Design review of a helical minibinder for a DUF3052 protein

A loop tryptophan stands out among the aspartates and glutamates of this site on the DUF3052 domain-containing protein from a Micrococcales bacterium. The binder is a 66-residue, arginine-rich design with two helices.

Target sequence: MHGASSWPLRRKHVSADAGSIDPEEAQRRASALHLDAGMTVQELNWDEDADPVIRSGIEAVIGGDLVDEDFDDVVDAVVMWWRDDDGDLVDGLVDAIGPLADHGVIWLMTPKPGREGHIESEDIADAAPTAGLQQTSTISAGSFWQGTRLVAPRSKR

Starting binder: MRRSEARRRRIRSLRRLLPRARRYLARLLYGLRYSGKYSRDEVEYRIRRFLPRLRRKVARKLRRLA

Folding the sequences together gives this model.
Amino acid sequence: MHGASSWPLRRKHVSADAGSIDPEEAQRRASALHLDAGMTVQELNWDEDADPVIRSGIEAVIGGDLVDEDFDDVVDAVVMWWRDDDGDLVDGLVDAIGPLADHGVIWLMTPKPGREGHIESEDIADAAPTAGLQQTSTISAGSFWQGTRLVAPRSKR
Amino acid sequence: MRRSEARRRRIRSLRRLLPRARRYLARLLYGLRYSGKYSRDEVEYRIRRFLPRLRRKVARKLRRLA
């Protein structure tokens, strides 16, 4: 039997189709970010390719809307979308640090390997310390995006 | 007065795009010409991708001002 040549890999069993957000998947993705209820989380560099599932999950966890780049007060965390065509990553990270509370975190969301706009992991590893940040972990944020957790060193002033 | 403050914030946000773009392009050219970090093909690829995205960001921010 050599029927693999006619394999209909386009299956119709995707149940979250039609743009529906699965609340349990949203919760699972957002739980990996270790955010807490009541946090102010700033979303930077959003565009139409941003993952709506993890955005929805973050808002559910913190109990409020993400604030955007026009927010002019201290934030507890930043979620920053970044593609290889968004500019200099160090510059973006330095700008994100400005409103960040002491011990706050930046979740840098970048396209996964093979996706348009992918950023090599070595480029992230080089940019983080240059911006004064330490990379502590990387998680999957869905089929398109990965999240890299960046924090300031404890003694940063 | 809230509409006036929001409009000023959006104008500042739009105006920040230009200095960021200028720094990025300068770093690409420095990486090509002086440090050797980027090849010519890499610079051309990055510029080809960067400019349309910058155009979309500007268009989105302009719509917010309307």

All structures here are computed, and every effect on binding is a judgment drawn from those models, not a measurement. Each candidate is compared with the parent, the best design up to that point. Mutations are always in the binder, and the residues they contact belong to the target.

Candidate 1 changes phenylalanine 50 to glutamine in helix 2. The starting design has no reliable placement on the target, so the phenylalanine has no known partners. The mutation is predicted to diminish binding and is dropped. The candidate cannot be placed either, leaving no contacts to explain the result.

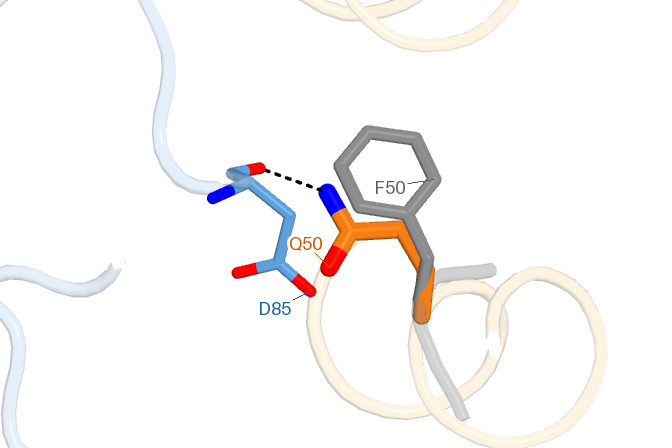
Phenylalanine 50 to glutamine near target Asp85, with the old binder overlaid on the new model; old side chains are gray, new ones orange and target residues blue. The close-ups each come from a single predicted structure, whose polar contacts are dashed; the discussion ignores those that don't recur across predictions.

Candidate 2 changes arginine 27 to phenylalanine in helix 1 and arginine 53 to asparagine in helix 2, neither with assignable contacts. The modelled interface deteriorates, and the starting design remains the parent. Placement is still uncertain, though shedding positive charge plausibly hurts against an acidic target.

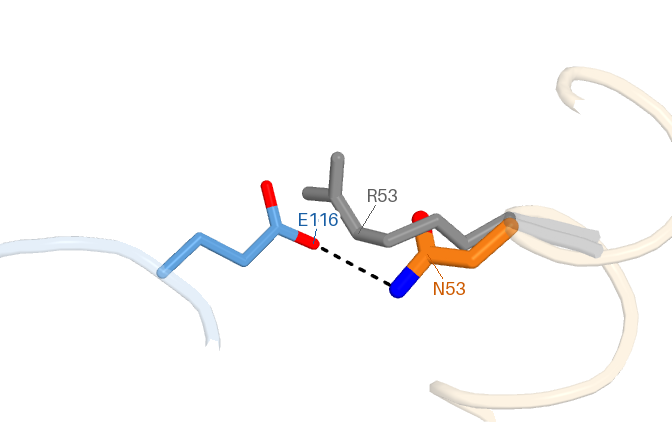
Arginine 53 to asparagine near target Glu116, with the old binder overlaid on the new model.

Candidate 3 changes arginine 3 to alanine and arginine 64 to lysine, at opposite ends of the still unplaced binder. The modelled interaction gets stronger, and both mutations carry forward. The binder now docks, with Lys64 forming salt bridges to target Asp68, Glu69 and Asp70, while Ala3 has no stable partner. Lysine seems to suit this acidic loop, but neither mutation is tested alone.

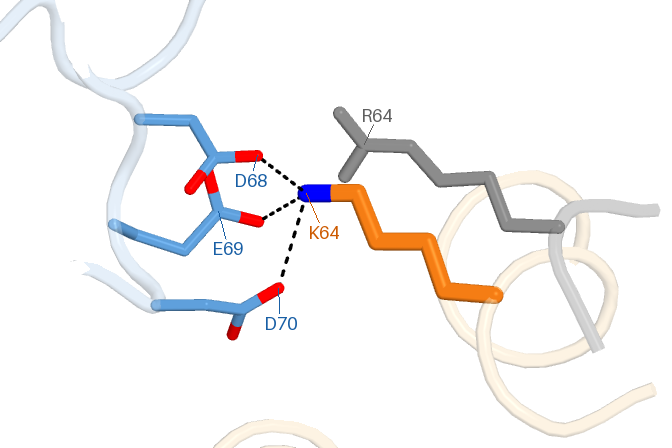
Arginine 64 to lysine beside target Asp68, Glu69 and Asp70.

Candidate 4 changes arginine 56 to histidine and arginine 60 to isoleucine in helix 2. Both arginines pair with target Asp47, and Arg60 also lies against Trp46 and hydrogen-bonds to its backbone. The pair is predicted to diminish binding sharply and is discarded. The docked arrangement is lost, probably because neither replacement offers Asp47 a long, reliably charged partner.

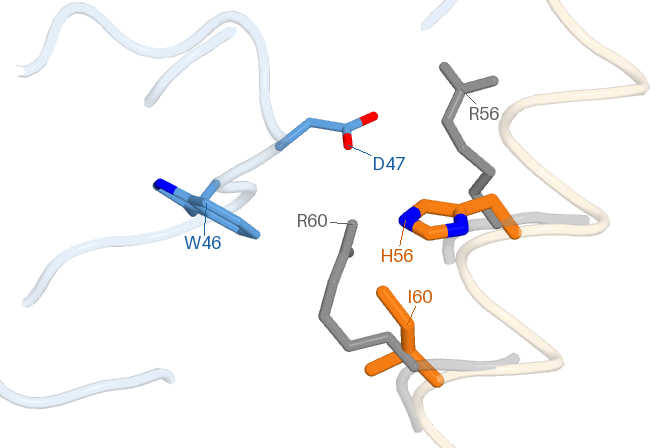
Arginine 60 to isoleucine and arginine 56 to histidine, overlaid on the parent's model by target Trp46 and Asp47.

Candidate 5 changes arginine 46 to lysine, at a helix 2 position that forms a salt bridge with target Asp84. The modelled interface is essentially unchanged, so the parent stays. Lysine makes the same bridge, suggesting that either positive side chain serves.

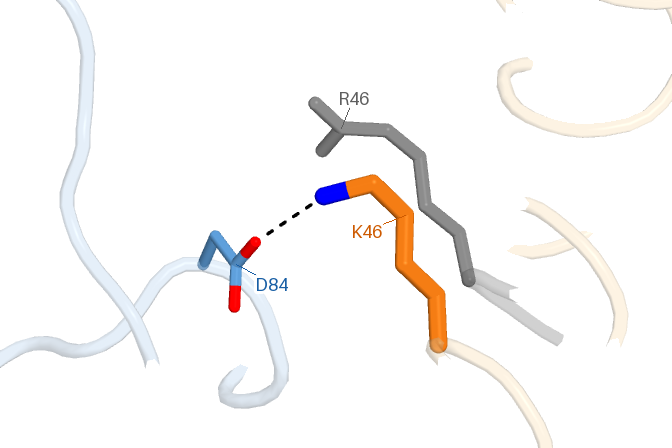
Arginine 46 to lysine next to target Asp84.

Candidate 6 changes arginine 56 to lysine, where the parent pairs with target Asp47. Predicted binding holds level, and the mutation is not adopted. The salt bridge survives, so charge appears to matter more here than arginine's particular shape.

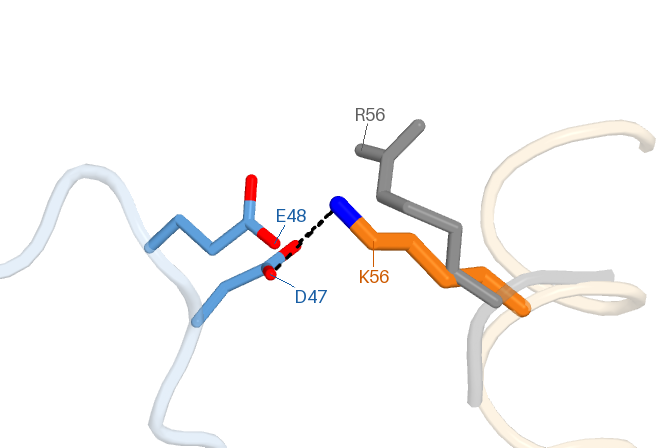
Arginine 56 to lysine near target Asp47 and Glu48.

Candidate 7 changes tyrosine 24 to tryptophan, arginine 46 to leucine, arginine 49 to lysine and lysine 57 to arginine. Tyr24 rests on target Gly87 and hydrogen-bonds to the Asp84 backbone. Arg46 pairs with Asp84, Arg49 with Asp84, Asp85 and Glu116, and Lys57 bonds to Asn45 and Asp86. The modelled interaction gets much weaker, and the set is rejected. No dependable complex emerges. Added bulk or lost charge could be responsible, but this candidate cannot separate them.

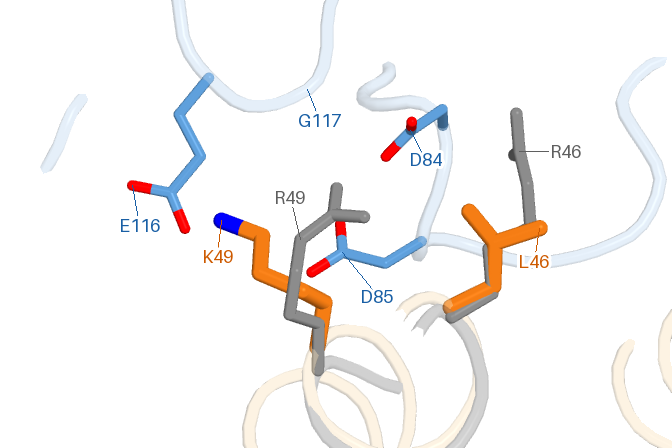
Arginine 49 to lysine and arginine 46 to leucine, overlaid on the parent's model near target Asp84, Asp85 and Glu116.

Candidate 8 changes arginine 10 to histidine, serine 13 to threonine, serine 35 to threonine and leucine 54 to phenylalanine. Arg10 forms a salt bridge with target Asp70, Ser13 grazes Glu69, and the others have no lasting contact. The modelled interface improves, making this the parent. His10 and Thr13 both hydrogen-bond to Asp70, and Thr13 sits against Glu69, while Thr35 and Phe54 stay out of contact. Binder Arg27 gains a bridge to Asp91, though Lys57 loses its bond to the Asp86 backbone. Compact polar groups may fit the Asp70 loop well, but the credit belongs to the whole set.

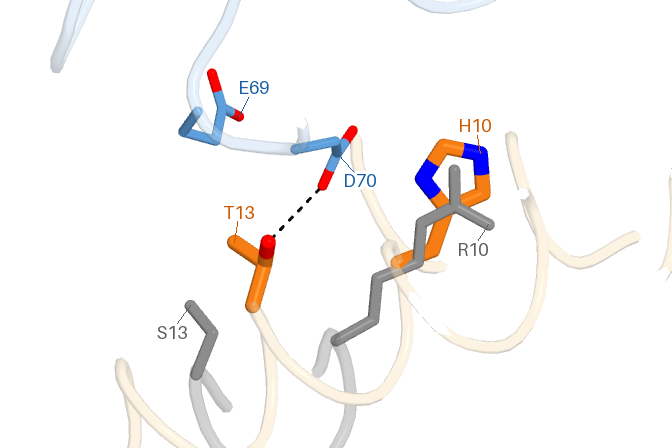
Arginine 10 to histidine and serine 13 to threonine beside target Glu69 and Asp70.

Candidate 9 changes arginine 2 to lysine, arginine 27 to glutamate, arginine 49 to phenylalanine and phenylalanine 50 to methionine. Arg2 is free, Arg27 pairs with target Asp88 and Asp91, Arg49 bridges Asp84, Asp85 and Glu116, and Phe50 covers Asp86 and Gly87. Together they are predicted to diminish binding greatly, and none is kept. The binder has no settled position. Likely causes include glutamate facing aspartates and an uncharged ring replacing Arg49.

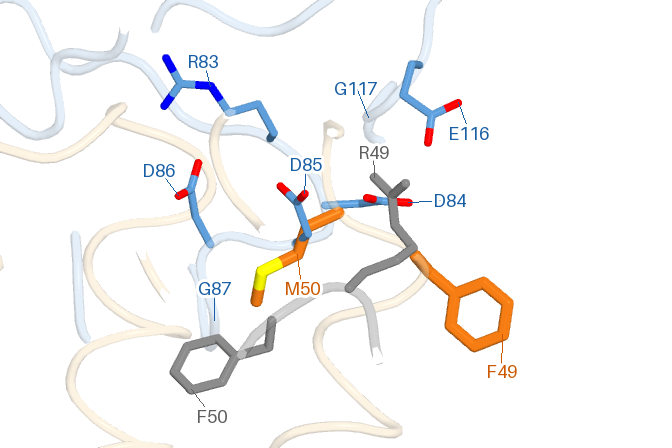
Arginine 49 to phenylalanine and phenylalanine 50 to methionine, overlaid on the parent's model along target Arg83 to Gly87 and near Glu116.

Candidate 10 changes only tyrosine 24 to tryptophan. The tyrosine lies against target Gly87 and Asp88. The modelled interface deteriorates severely, and tyrosine stays. This mutation alone abolishes reliable docking, so it may also account for candidate 7. Glycine lets a ring approach the backbone closely, and the larger indole may not fit that space.

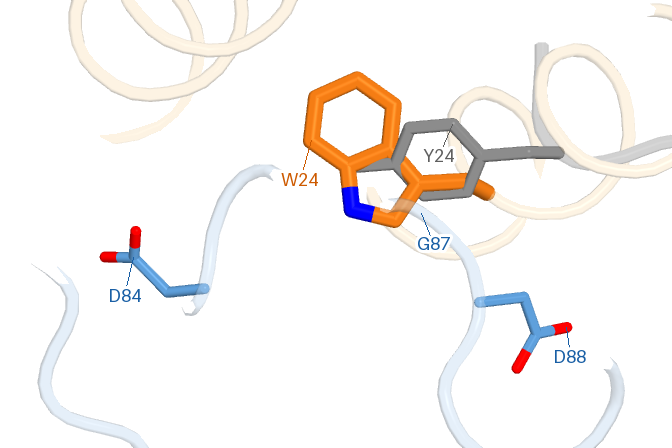
Tyrosine 24 to tryptophan near target Asp84, Gly87 and Asp88.

Candidate 11 changes arginine 12 to glutamine and arginine 49 to phenylalanine. Arg12 pairs with target Asp72, and Arg49 with Asp84, Asp85 and Glu116. The modelled interaction gets far weaker, leaving the parent in place. The model no longer locates the binder, plausibly because each helix loses a charged anchor.

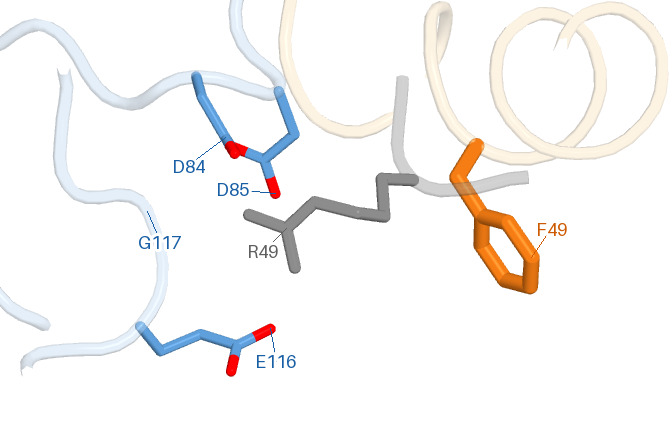
Arginine 49 to phenylalanine, overlaid on the parent's model near target Asp84, Asp85 and Glu116.

Candidate 12 changes arginine 46 to glutamate. In this parent the arginine only brushes target Asp84. The mutation is predicted to diminish binding and is set aside. Glu46 is just as marginal a contact, but binder Arg49 loses its bridge to Asp85 and Arg27 its close fit against Asp88. Since lysine is tolerated here, repulsion from the acidic loop is a reasonable explanation.

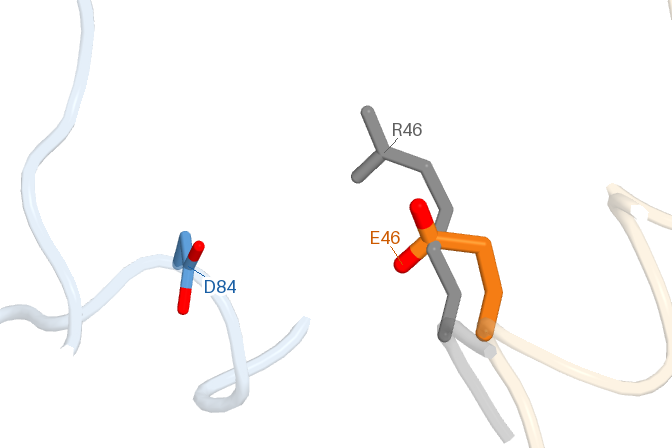
Arginine 46 to glutamate next to target Asp84.

Candidate 13 changes proline 19 to alanine and arginine 22 to alanine in helix 1. Neither residue has a persistent contact with the target. The modelled interface improves greatly, and this becomes the parent. The alanines make no steady contact either, and small shifts elsewhere, such as binder Thr13 settling against Asp70, do not explain the gain. Proline disrupts helices and alanine favors them, so a more regular helix 1 is a plausible cause, although the two mutations are not separated.

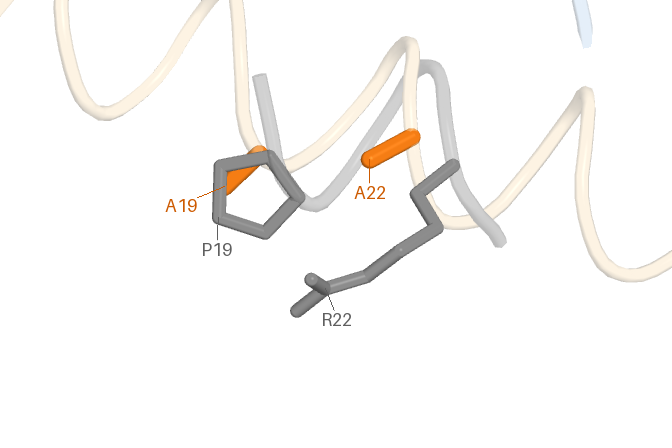
Proline 19 to alanine and arginine 22 to alanine, with no target residue near enough to draw.

Candidate 14 changes alanine 6 to threonine, arginine 12 to aspartate, tyrosine 24 to tryptophan and arginine 56 to threonine. Ala6 has no partner, Arg12 pairs with target Asp72, Tyr24 rests on Gly87 and Asp88, and Arg56 pairs with Asp47. The modelled interaction gets drastically weaker, and the parent is retained. No credible complex forms. Trp24 could be enough to cause this, and removing basic residues while setting an aspartate opposite Asp72 probably compounds it.

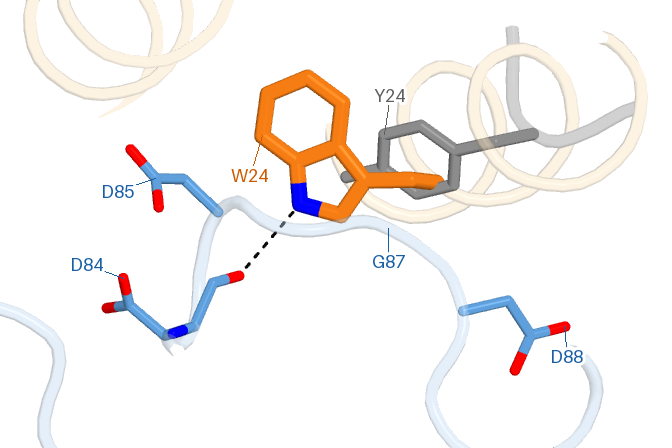
Tyrosine 24 to tryptophan near target Asp84, Asp85, Gly87 and Asp88.

Candidate 15 changes arginine 49 to lysine. The arginine bridges target Asp84 and Glu116 and leans on Asp85. The mutation is predicted to boost binding and carries forward. Lys49 gives up Glu116, keeps the Asp84 bridge and lies along both Asp84 and Asp85, while binder Thr13 gains a hydrogen bond to the Glu69 backbone. The slimmer side chain may fit the loop better without sacrificing charge. Its presence in candidate 7 shows how companion mutations can hide a useful one.

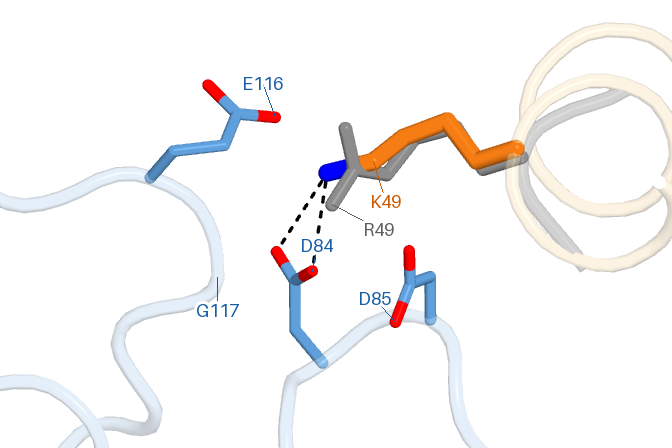
Arginine 49 to lysine among target Asp84, Asp85, Glu116 and Gly117.

Candidate 16 changes arginine 2 to serine and serine 4 to alanine, both near the amino terminus and without regular target contact. Predicted binding stays about the same, as does the parent. The new residues also remain unengaged, suggesting that this end contributes little directly.

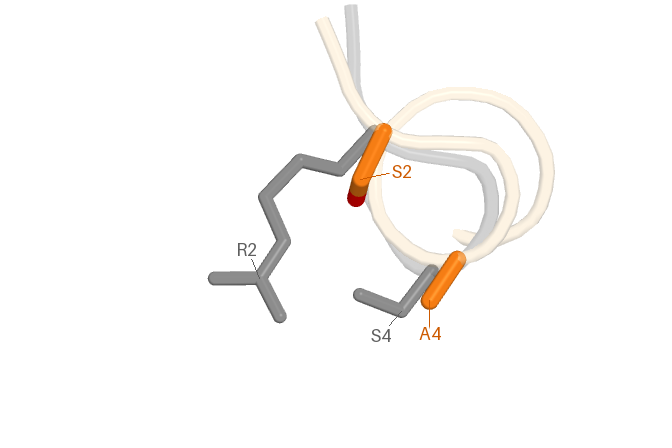
Arginine 2 to serine and serine 4 to alanine, with no target residue near enough to draw.

Candidate 17 changes tyrosine 24 to glutamine and lysine 57 to arginine. Tyr24 lies on target Gly87 and Asp88, while Lys57 hydrogen-bonds to Asn45 and pairs with Asp86. The modelled interface deteriorates markedly, and both are dropped. The binder still docks, with Gln24 touching Gly87 and bonding to the Asp85 backbone but leaving Asp88. Arg57 keeps Asn45 and Asp86 as partners yet comes close to target Arg83. Loss of the ring, repulsion between the arginines, or both may outweigh the new bonds.

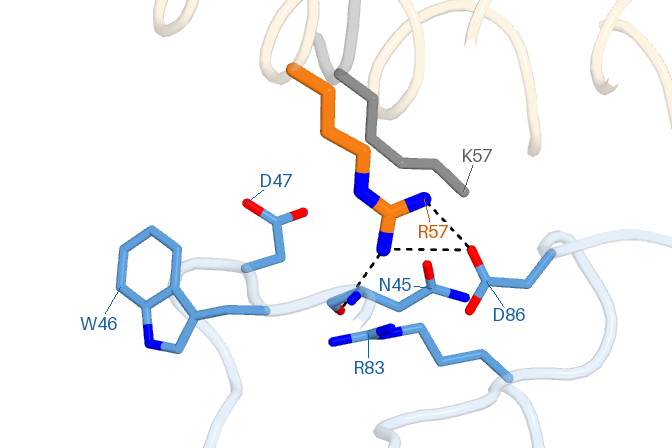
Lysine 57 to arginine among target Asn45, Trp46, Asp47, Arg83 and Asp86.

Candidate 18 changes arginine 16 to lysine, arginine 53 to tyrosine, arginine 56 to aspartate and arginine 60 to tryptophan. Arg16 skims target Asp95. Arg53 bridges Asp47, Asp49, Asp85 and Asp86 despite lying against Arg83, Arg56 and Arg60 pair with Asp47, and Arg60 also holds Trp46. The set is predicted to diminish binding heavily and is rejected. Docking becomes indeterminate, probably because Asp47 loses its positive partners and faces a new negative charge.

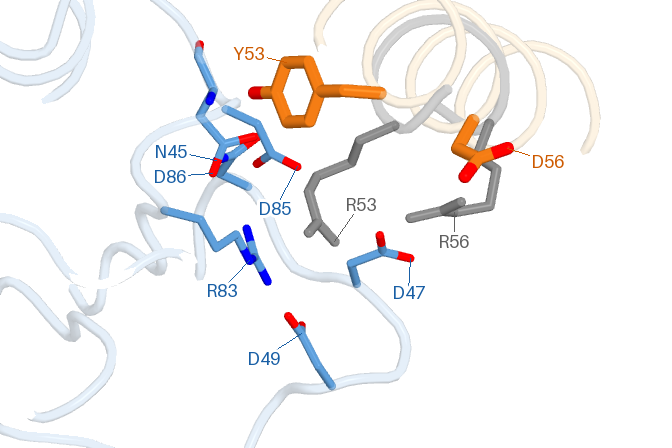
Arginine 53 to tyrosine and arginine 56 to aspartate, overlaid on the parent's model near target Asp47, Asp49, Arg83, Asp85 and Asp86.

Candidate 19 changes tyrosine 24 to glutamate and lysine 57 to tyrosine. Tyr24 covers target Gly87 and Asp88, and Lys57 engages Asn45 and Asp86. The modelled interaction gets much weaker, so neither is kept. The binder again lacks a trustworthy position. Placing an acid beside Asp88 and taking the countercharge from Asp86 are both likely liabilities.

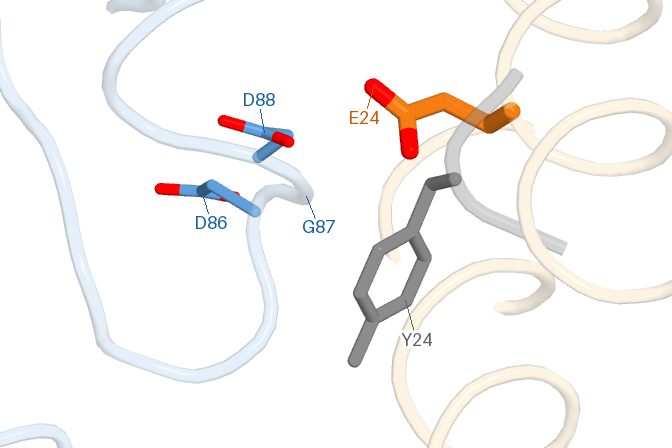
Tyrosine 24 to glutamate by target Asp86, Gly87 and Asp88.

The best design is candidate 15, which accumulates the mutations of candidates 3, 8 and 13 along with its own. Its modelled interface is confident, and its predicted binding is far better than that of the start.

Final binder: MRASEARRRHIRTLRRLLARAARYLARLLYGLRYTGKYSRDEVEYRIRKFLPRFRRKVARKLRKLA

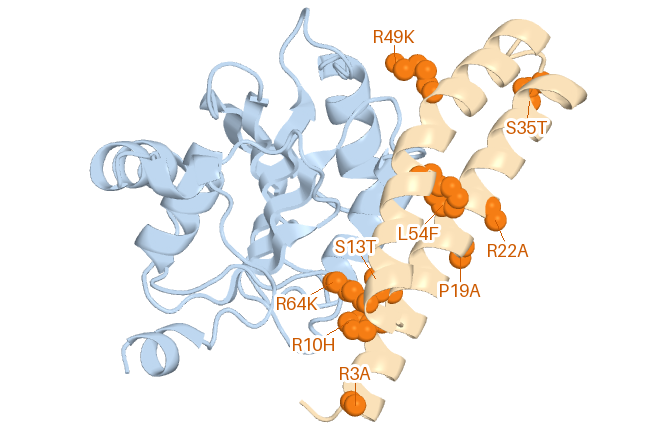
The whole final complex, with the target in pale blue, the binder in pale orange and side chains that differ from the start as orange spheres.

The predictions favor a positively charged helical pair spread across the target's acidic loops. On binder helix 2, Arg53 sits among target Asp47, Asp49, Asp85 and Asp86, Arg60 holds Trp46 and Asp47, and position 56 takes either arginine or lysine. Lysine is preferred at 49, against Asp84 and Asp85. Lys57 serves Asn45 and Asp86, and Lys61 and Lys64 meet the stretch from Asp68 to Asp70. On helix 1, Arg9 and Arg12 pair with target Asp72, His10 and Thr13 hydrogen-bond to Asp70, and Arg20, Arg23 and Arg27 cover Asp88, Asp91 and Asp95. Binder Tyr24 and Phe50 supply rings over target Gly87. Many of these assignments rest on modelled contacts or grouped mutations.

The models argue against tryptophan at binder position 24, acidic residues facing the site even at its edge, and removing the charges that meet target Asp47 or Asp84. With less certainty, they disfavor arginine at 57, near target Arg83, and proline within helix 1, where alanines at 19 and 22 are favored despite making no steady contact.